Side-chain replacements in a minibinder against ribosome maturation factor RimP

The binder covers a patch of strands and loop near the C-terminus of RimP from Spirochaetota, where two tryptophans lie among polar and charged residues. All structures and outcomes are computed, with each change judged from a predicted interface rather than measured.

Target sequence: MDFIKPSTLAHYNECEPLVTGLGYALVELNVFKRQGNWQVKAVITGKNGIGVNDCAKVHRALLTRLEVVFDSRDVYVEVASPGLDRIIKNAAEFSLFTGKTVKLWNTDITDWMQGTIVSSDDTAVLIDIGSENVSVPYSKIAKAKLV

Starting binder sequence (76 residues): GKYSNYDYPVLIFEDPDDEELRKIKEEIKKFGLEIARSDVEGDYIVFFFKREQEEKVRELAEELRRILKGSRVILV

Backbone model:
């Protein structure tokens, strides 16, 4: 599984402080221009879950900021929460989901492994499988899904 | 797909549940085979075998198709 440092994503450093300043975490950010219009897709998570009002706060903050950054009124922002069964796309996401349960395919054991995310760094995630904590390198994870 | 160019015989399983996966691994052991490498592509589980075991892998695939629905077991 790939680890992509979030600060290298386009406009992450401009958006992330707005999201964290509101009390949320930025899980995913995709920014691209299509036919003269800026498209902004953000996924956020939070300690108390994410509802419509949470998404609306982030949407307003991102739109206001990015209209200035792009010097354009043609900015379209979508803000969503991750599903309960999110497929983890970037290994950097593991640290945002500590305390959540994950199911992952570990190529070293040729099997699914399920447990609670304890911690993670740039190379591996630590999973509590009940009997012990297991460090799984991202290179050994073929797929990971929140359960 | 991606696996058609490998030298290894490859078995691909469509979305096996935990019990089906256990049965697949039991049959692999009964045939005296070892999984050299594994991967997951979407809902497909992919098992790679040693090239020298190709004939046994073909026999295993036929047995697994009797245990699972035949269309859910792909040999490449």
């Amino acid at each position: 599984m790939d680890f992509i440092k979030p600060s290298t994503l386009a406009h992450y450093n401009e958006c992330e402080p707005l999201v964290t300043g509101l009390g949320y975490a930025l899980v995913e950010l995709n920014v691209f221009k299509r036919q003269g219009n800026w498209q902004v897709k953000a996924v956020i998570t939070g300690k108390n879950g994410i509802g419509v009002n949470d998404c609306a706060k982030v949407h307003r903050a991102l739109l206001t900021r990015l209209e200035v950054v792009f010097d354009s009124r043609d900015v379209y922002v979508e803000v969503a929460s991750p599903g309960l069964d999110r497929i983890i796309k970037n290994a950097a996401e593991f640290s945002l989901f500590t305390g959540k349960t994950v199911k992952l395919w570990n190529t070293d054991i040729t099997d699914w492994m399920q447990g609670t995310i304890v911690s993670s760094d740039d190379t591996a995630v630590l999973i509590d499988i009940g009997s012990e904590n297991v460090s799984v390198p991202y290179s050994k994870i073929a797929k990971a899904k929140l359960v | 797909g991606k696996y058609s160019n490998y030298d290894y015989p490859v078995l691909i399983f469509e979305d096996p549940d935990d019990e089906e996966l256990r049965k697949i691994k039991e049959e692999i052991k009964k045939f005296g085979l070892e999984i050299a490498r594994s991967d997951v592509e979407g809902d497909y589980i992919v098992f790679f075998f040693k090239r020298e075991q190709e004939e046994k892998v073909r026999e295993l695939a036929e047995e697994l198709r009797r245990i699972l629905k035949g269309s859910r077991v792909i040999l490449v």

Each candidate is made from, and compared with, the template, meaning the best design so far.

(1) Gly42Ser/Ile45Lys/Phe47Ser alters a binder loop and strand 3. The Gly42 backbone hydrogen-bonds to target Lys143, Ile45 rests against target Trp105 and Trp112, and Phe47 meets target Trp105 and Thr110. Predicted binding strength seems far lower than for the template, and the model cannot place the candidate reliably. Loss of hydrophobic packing is a plausible cause, but the three effects cannot be separated here.

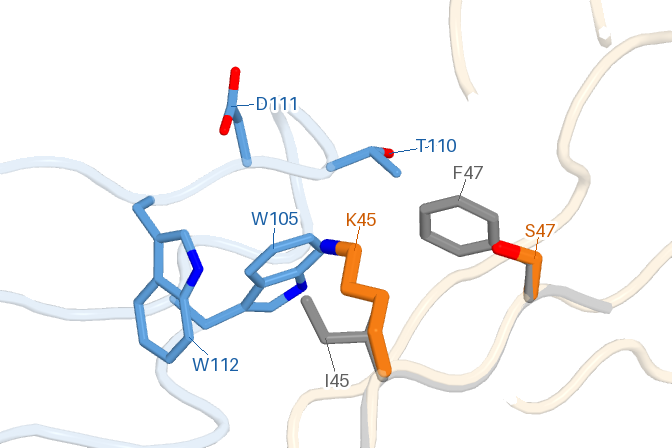
Ile45Lys and Phe47Ser overlaid on the template's pose near target Trp105, Thr110, Asp111 and Trp112, with old side chains gray, new ones orange and target residues blue. Dashes in these pictures mark polar contacts in a single prediction; the text follows the consensus of the predictions, so the two can differ.

(2) Ile45Met changes only the strand 3 residue lying against both target tryptophans. Per the model, it probably impairs recognition of the target, and the binding mode becomes uncertain. Methionine is also hydrophobic, but its long, flexible chain may fit less well than branched isoleucine.

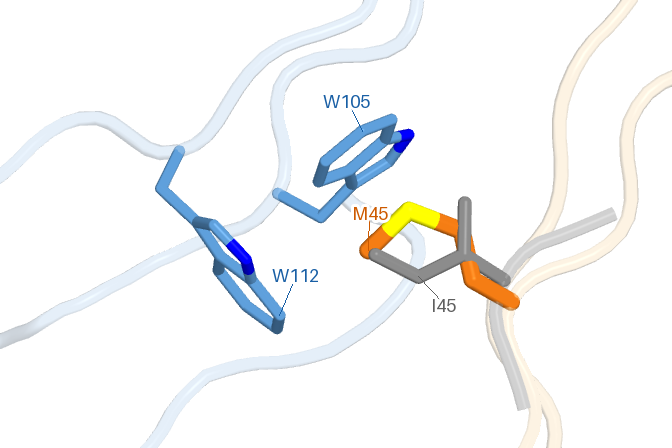
Ile45Met beside target Trp105 and Trp112.

(3) Here Ile35His is examined, at a binder loop residue that leans on target Thr110. Predicted binding is greatly diminished, with no dependable placement. The polar ring may suit this spot poorly or disturb the binder's own loop.

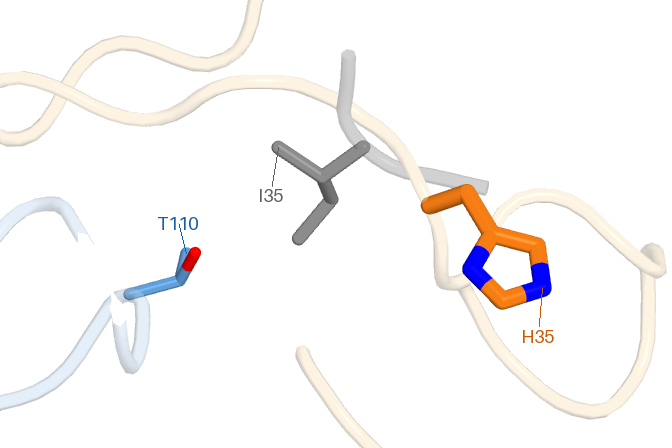
Ile35His overlaid on the template's pose near target Thr110.

(4) Ile45Glu puts an acid where isoleucine meets target Trp105 and Trp112. In silico, it should lower affinity sharply, and no trustworthy complex emerges. Burying a carboxylate against the indole rings would probably cost hydration with little in return.

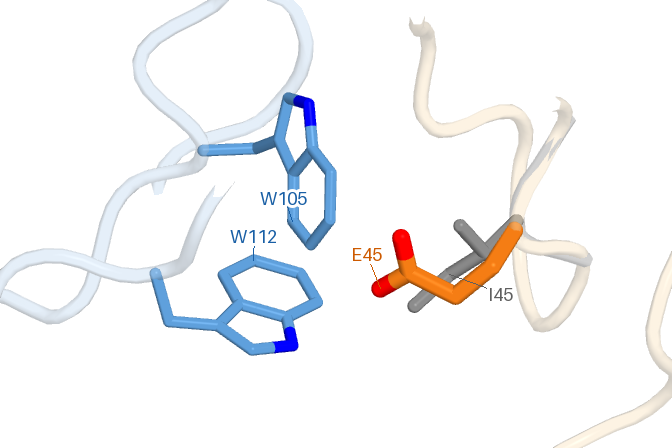
Ile45Glu overlaid on the template's pose near target Trp105 and Trp112.

(5) Leu21Phe enlarges a helix 1 residue that contacts target Trp105. Modelled binding strength seems lower than for the template, and the candidate's position is unresolved. The rigid ring may crowd a space that leucine fills adequately.

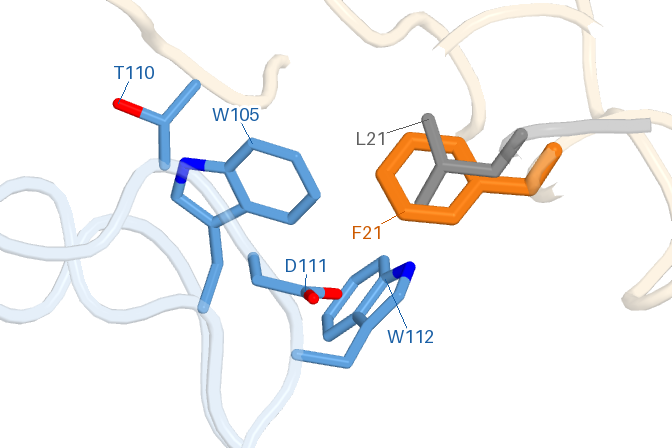
Leu21Phe with target Trp105, Thr110, Asp111 and Trp112.

(6) Ile45Lys, now alone, brings a positive charge to the residue touching both target tryptophans. Per the model, it probably impairs recognition severely, leaving no reliable pose. It could therefore account for candidate 1 by itself. Since both charges fare badly, the site appears to prefer a nonpolar group.

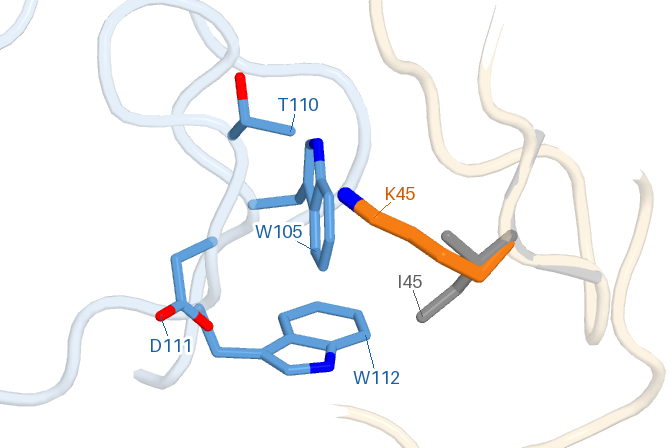
Ile45Lys overlaid on the template's pose near target Trp105, Thr110, Asp111 and Trp112.

(7) Phe48Leu concerns a strand 3 residue with no persistent target contact. Computed binding is essentially unaffected, and leucine likewise stays clear of the target. Side chains alternate along a strand, so this one probably points away from the face presented by Phe47. The template is retained.

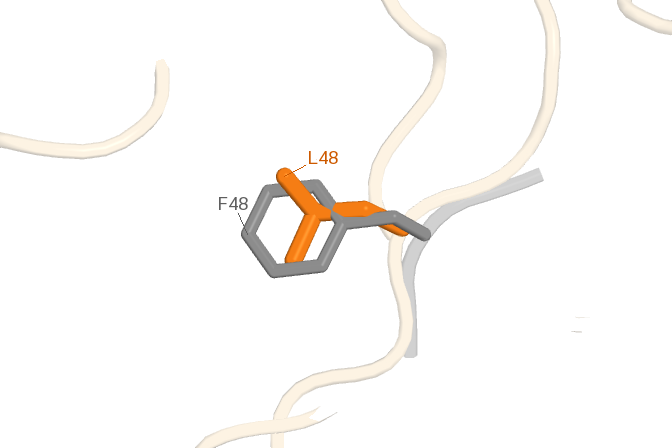
Phe48Leu, with no target residue near enough to draw.

(8) Lys25Tyr replaces a helix 1 lysine that hydrogen-bonds to the backbone of target Thr110 and forms a salt bridge with target Asp111. In silico, it should lower affinity greatly, and the model finds no convincing placement. Tyrosine cannot supply the charge pair, which likely explains much of the loss.

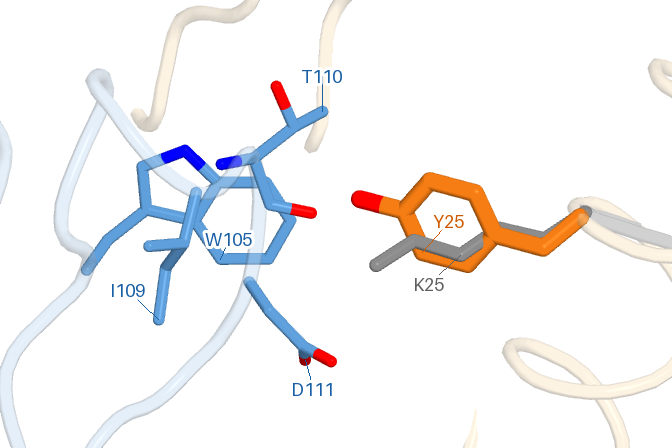
Lys25Tyr overlaid on the template's pose near target Trp105, Ile109, Thr110 and Asp111.

(9) Phe47Trp enlarges the strand 3 ring that lies against target Trp105 and Thr110. Predicted binding strength seems far lower than for the template, with the pose left in doubt. Aromatic character is kept, so the indole's size or shape is the likelier problem.

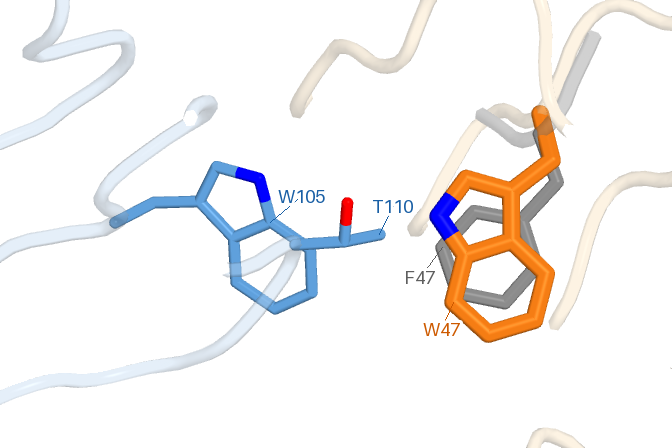
Phe47Trp beside target Trp105 and Thr110.

(10) Ser38Asn alters a strand 2 serine that touches and hydrogen-bonds to target Trp105. Per the model, it probably enhances recognition substantially. Asn38 keeps a hydrogen bond to Trp105, adds others to target Thr110 and the backbone of target Thr107, and nestles against both threonines. The longer amide, both donor and acceptor, apparently reaches partners that serine cannot. Although binder Ile35 loses its contact with Thr110, this candidate becomes the template.

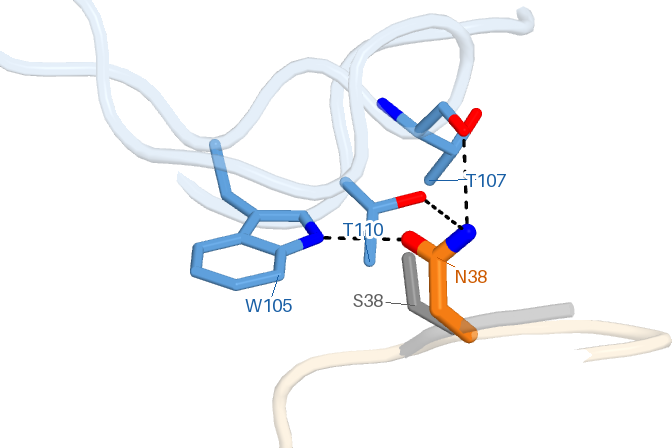
Ser38Asn among target Trp105, Thr107 and Thr110.

(11) Here Ile45Val is examined; in the new template, Ile45 contacts only target Trp105. Predicted binding is diminished. Valine still touches Trp105, so the contacts do not explain the decline, though one carbon fewer may mean looser packing.

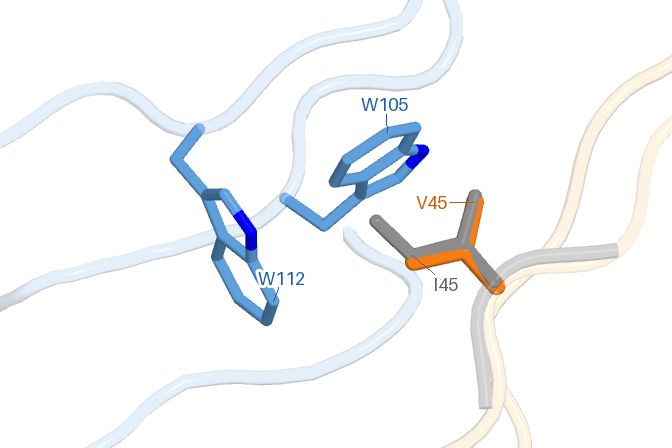
Ile45Val beside target Trp105 and Trp112.

(12) Tyr6Arg/Glu14Phe/Val73Ile changes a loop, strand 1 and strand 4 of the binder, at positions with no lasting target contact. In silico, it should lower affinity greatly, and no dependable complex is obtained. An effect on the binder's fold is possible, but no single replacement can be blamed.

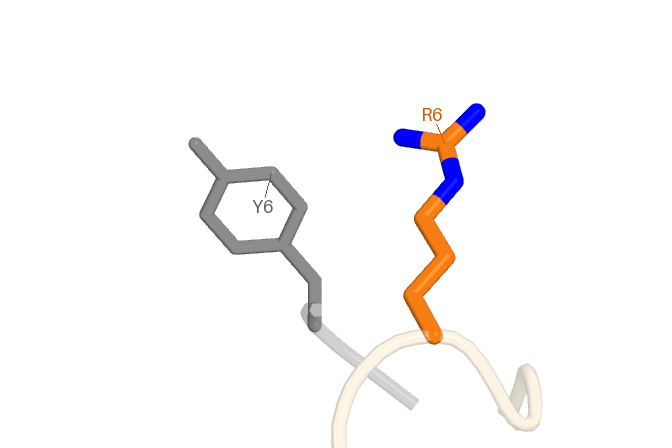
Tyr6Arg, with no target residue near enough to draw.

(13) Asp39Asn removes the charge from a strand 2 residue that only grazes target Ala142. Modelled binding strength seems far lower than for the template. The binder adopts another pose, with Asn39 hydrogen-bonded to target Glu78 and resting on target Ala80. The aspartate may have discouraged this alternative by repelling Glu78.

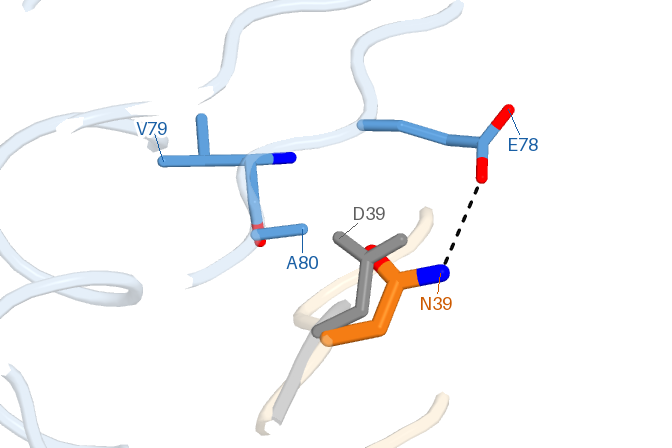
Asp39Asn near target Glu78, Val79 and Ala80, with the template binder overlaid on the candidate's pose.

(14) Ile12Gln/Asp15Glu/Ile74Lys alters strand 1, a loop and strand 4, where none of the original residues consistently meets the target. Per the model, it probably enhances recognition. The new side chains also stay off the target, but binder Ile45 regains contact with target Trp112. The benefit is presumably indirect and cannot be assigned to one replacement. All three are carried into the template.

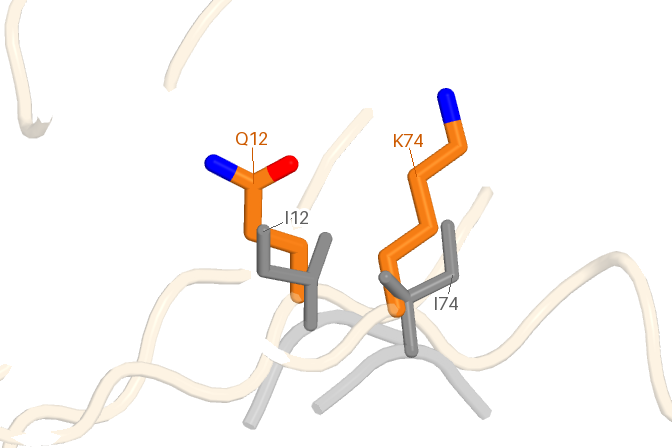
Ile12Gln and Ile74Lys, with no target residue near enough to draw.

(15) Val40Glu is examined at a strand 2 residue set against target Trp105, Ala142 and Lys143. Predicted binding is greatly diminished. The pose changes, and Glu40 holds no stable contact. Despite the nearby lysine, the site probably favors a small nonpolar group against the ring and aliphatic carbons.

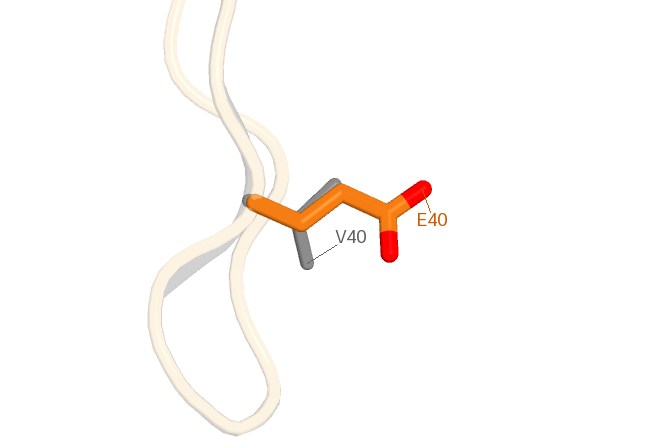
Val40Glu with the template binder overlaid on the candidate's pose and no target residue near enough to draw.

(16) Ser71Leu changes a binder loop residue that has no sustained target contact. In silico, it should not appreciably alter affinity. Leucine makes no lasting contact either, which probably explains the tolerance, and the template is retained.

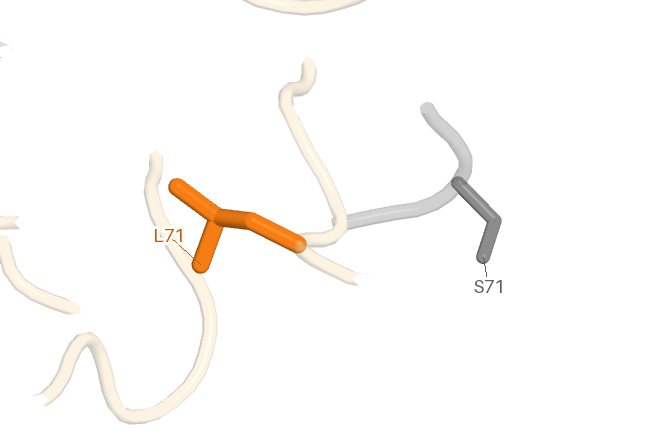
Ser71Leu with the template binder overlaid on the candidate's pose and no target residue near enough to draw.

The best design overall is candidate 14, which carries Ile12Gln/Asp15Glu/Ser38Asn/Ile74Lys. Its interface is modelled with confidence, and it is predicted to bind far better than the starting design.

Final binder sequence: GKYSNYDYPVLQFEEPDDEELRKIKEEIKKFGLEIARNDVEGDYIVFFFKREQEEKVRELAEELRRILKGSRVKLV

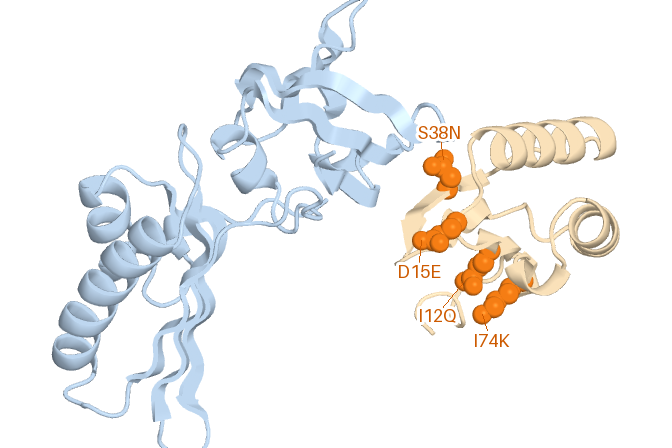
The final complex, with the target pale blue, the binder pale orange and side chains that differ from the start as orange spheres.

The predictions favor a binder that surrounds target Trp105 with closely fitted hydrophobic side chains: Leu21, Val40, Phe47 and Ile45, the last also reaching target Trp112. Around these, they favor an amide at binder position 38 to hydrogen-bond with target Trp105, Thr107 and Thr110, and a lysine at 25 to engage the Thr110 backbone and Asp111. The binder's Gly42 backbone and Asp43 hold target Lys143, though neither was tested alone.

The changes to avoid, by these predictions, are charges at binder positions 40 and 45, methionine or valine at 45, bulkier side chains at 21 and 47, tyrosine at 25, histidine at 35 and asparagine in place of Asp39. Positions away from the target can shift predicted binding in either direction, so they cannot be assumed neutral.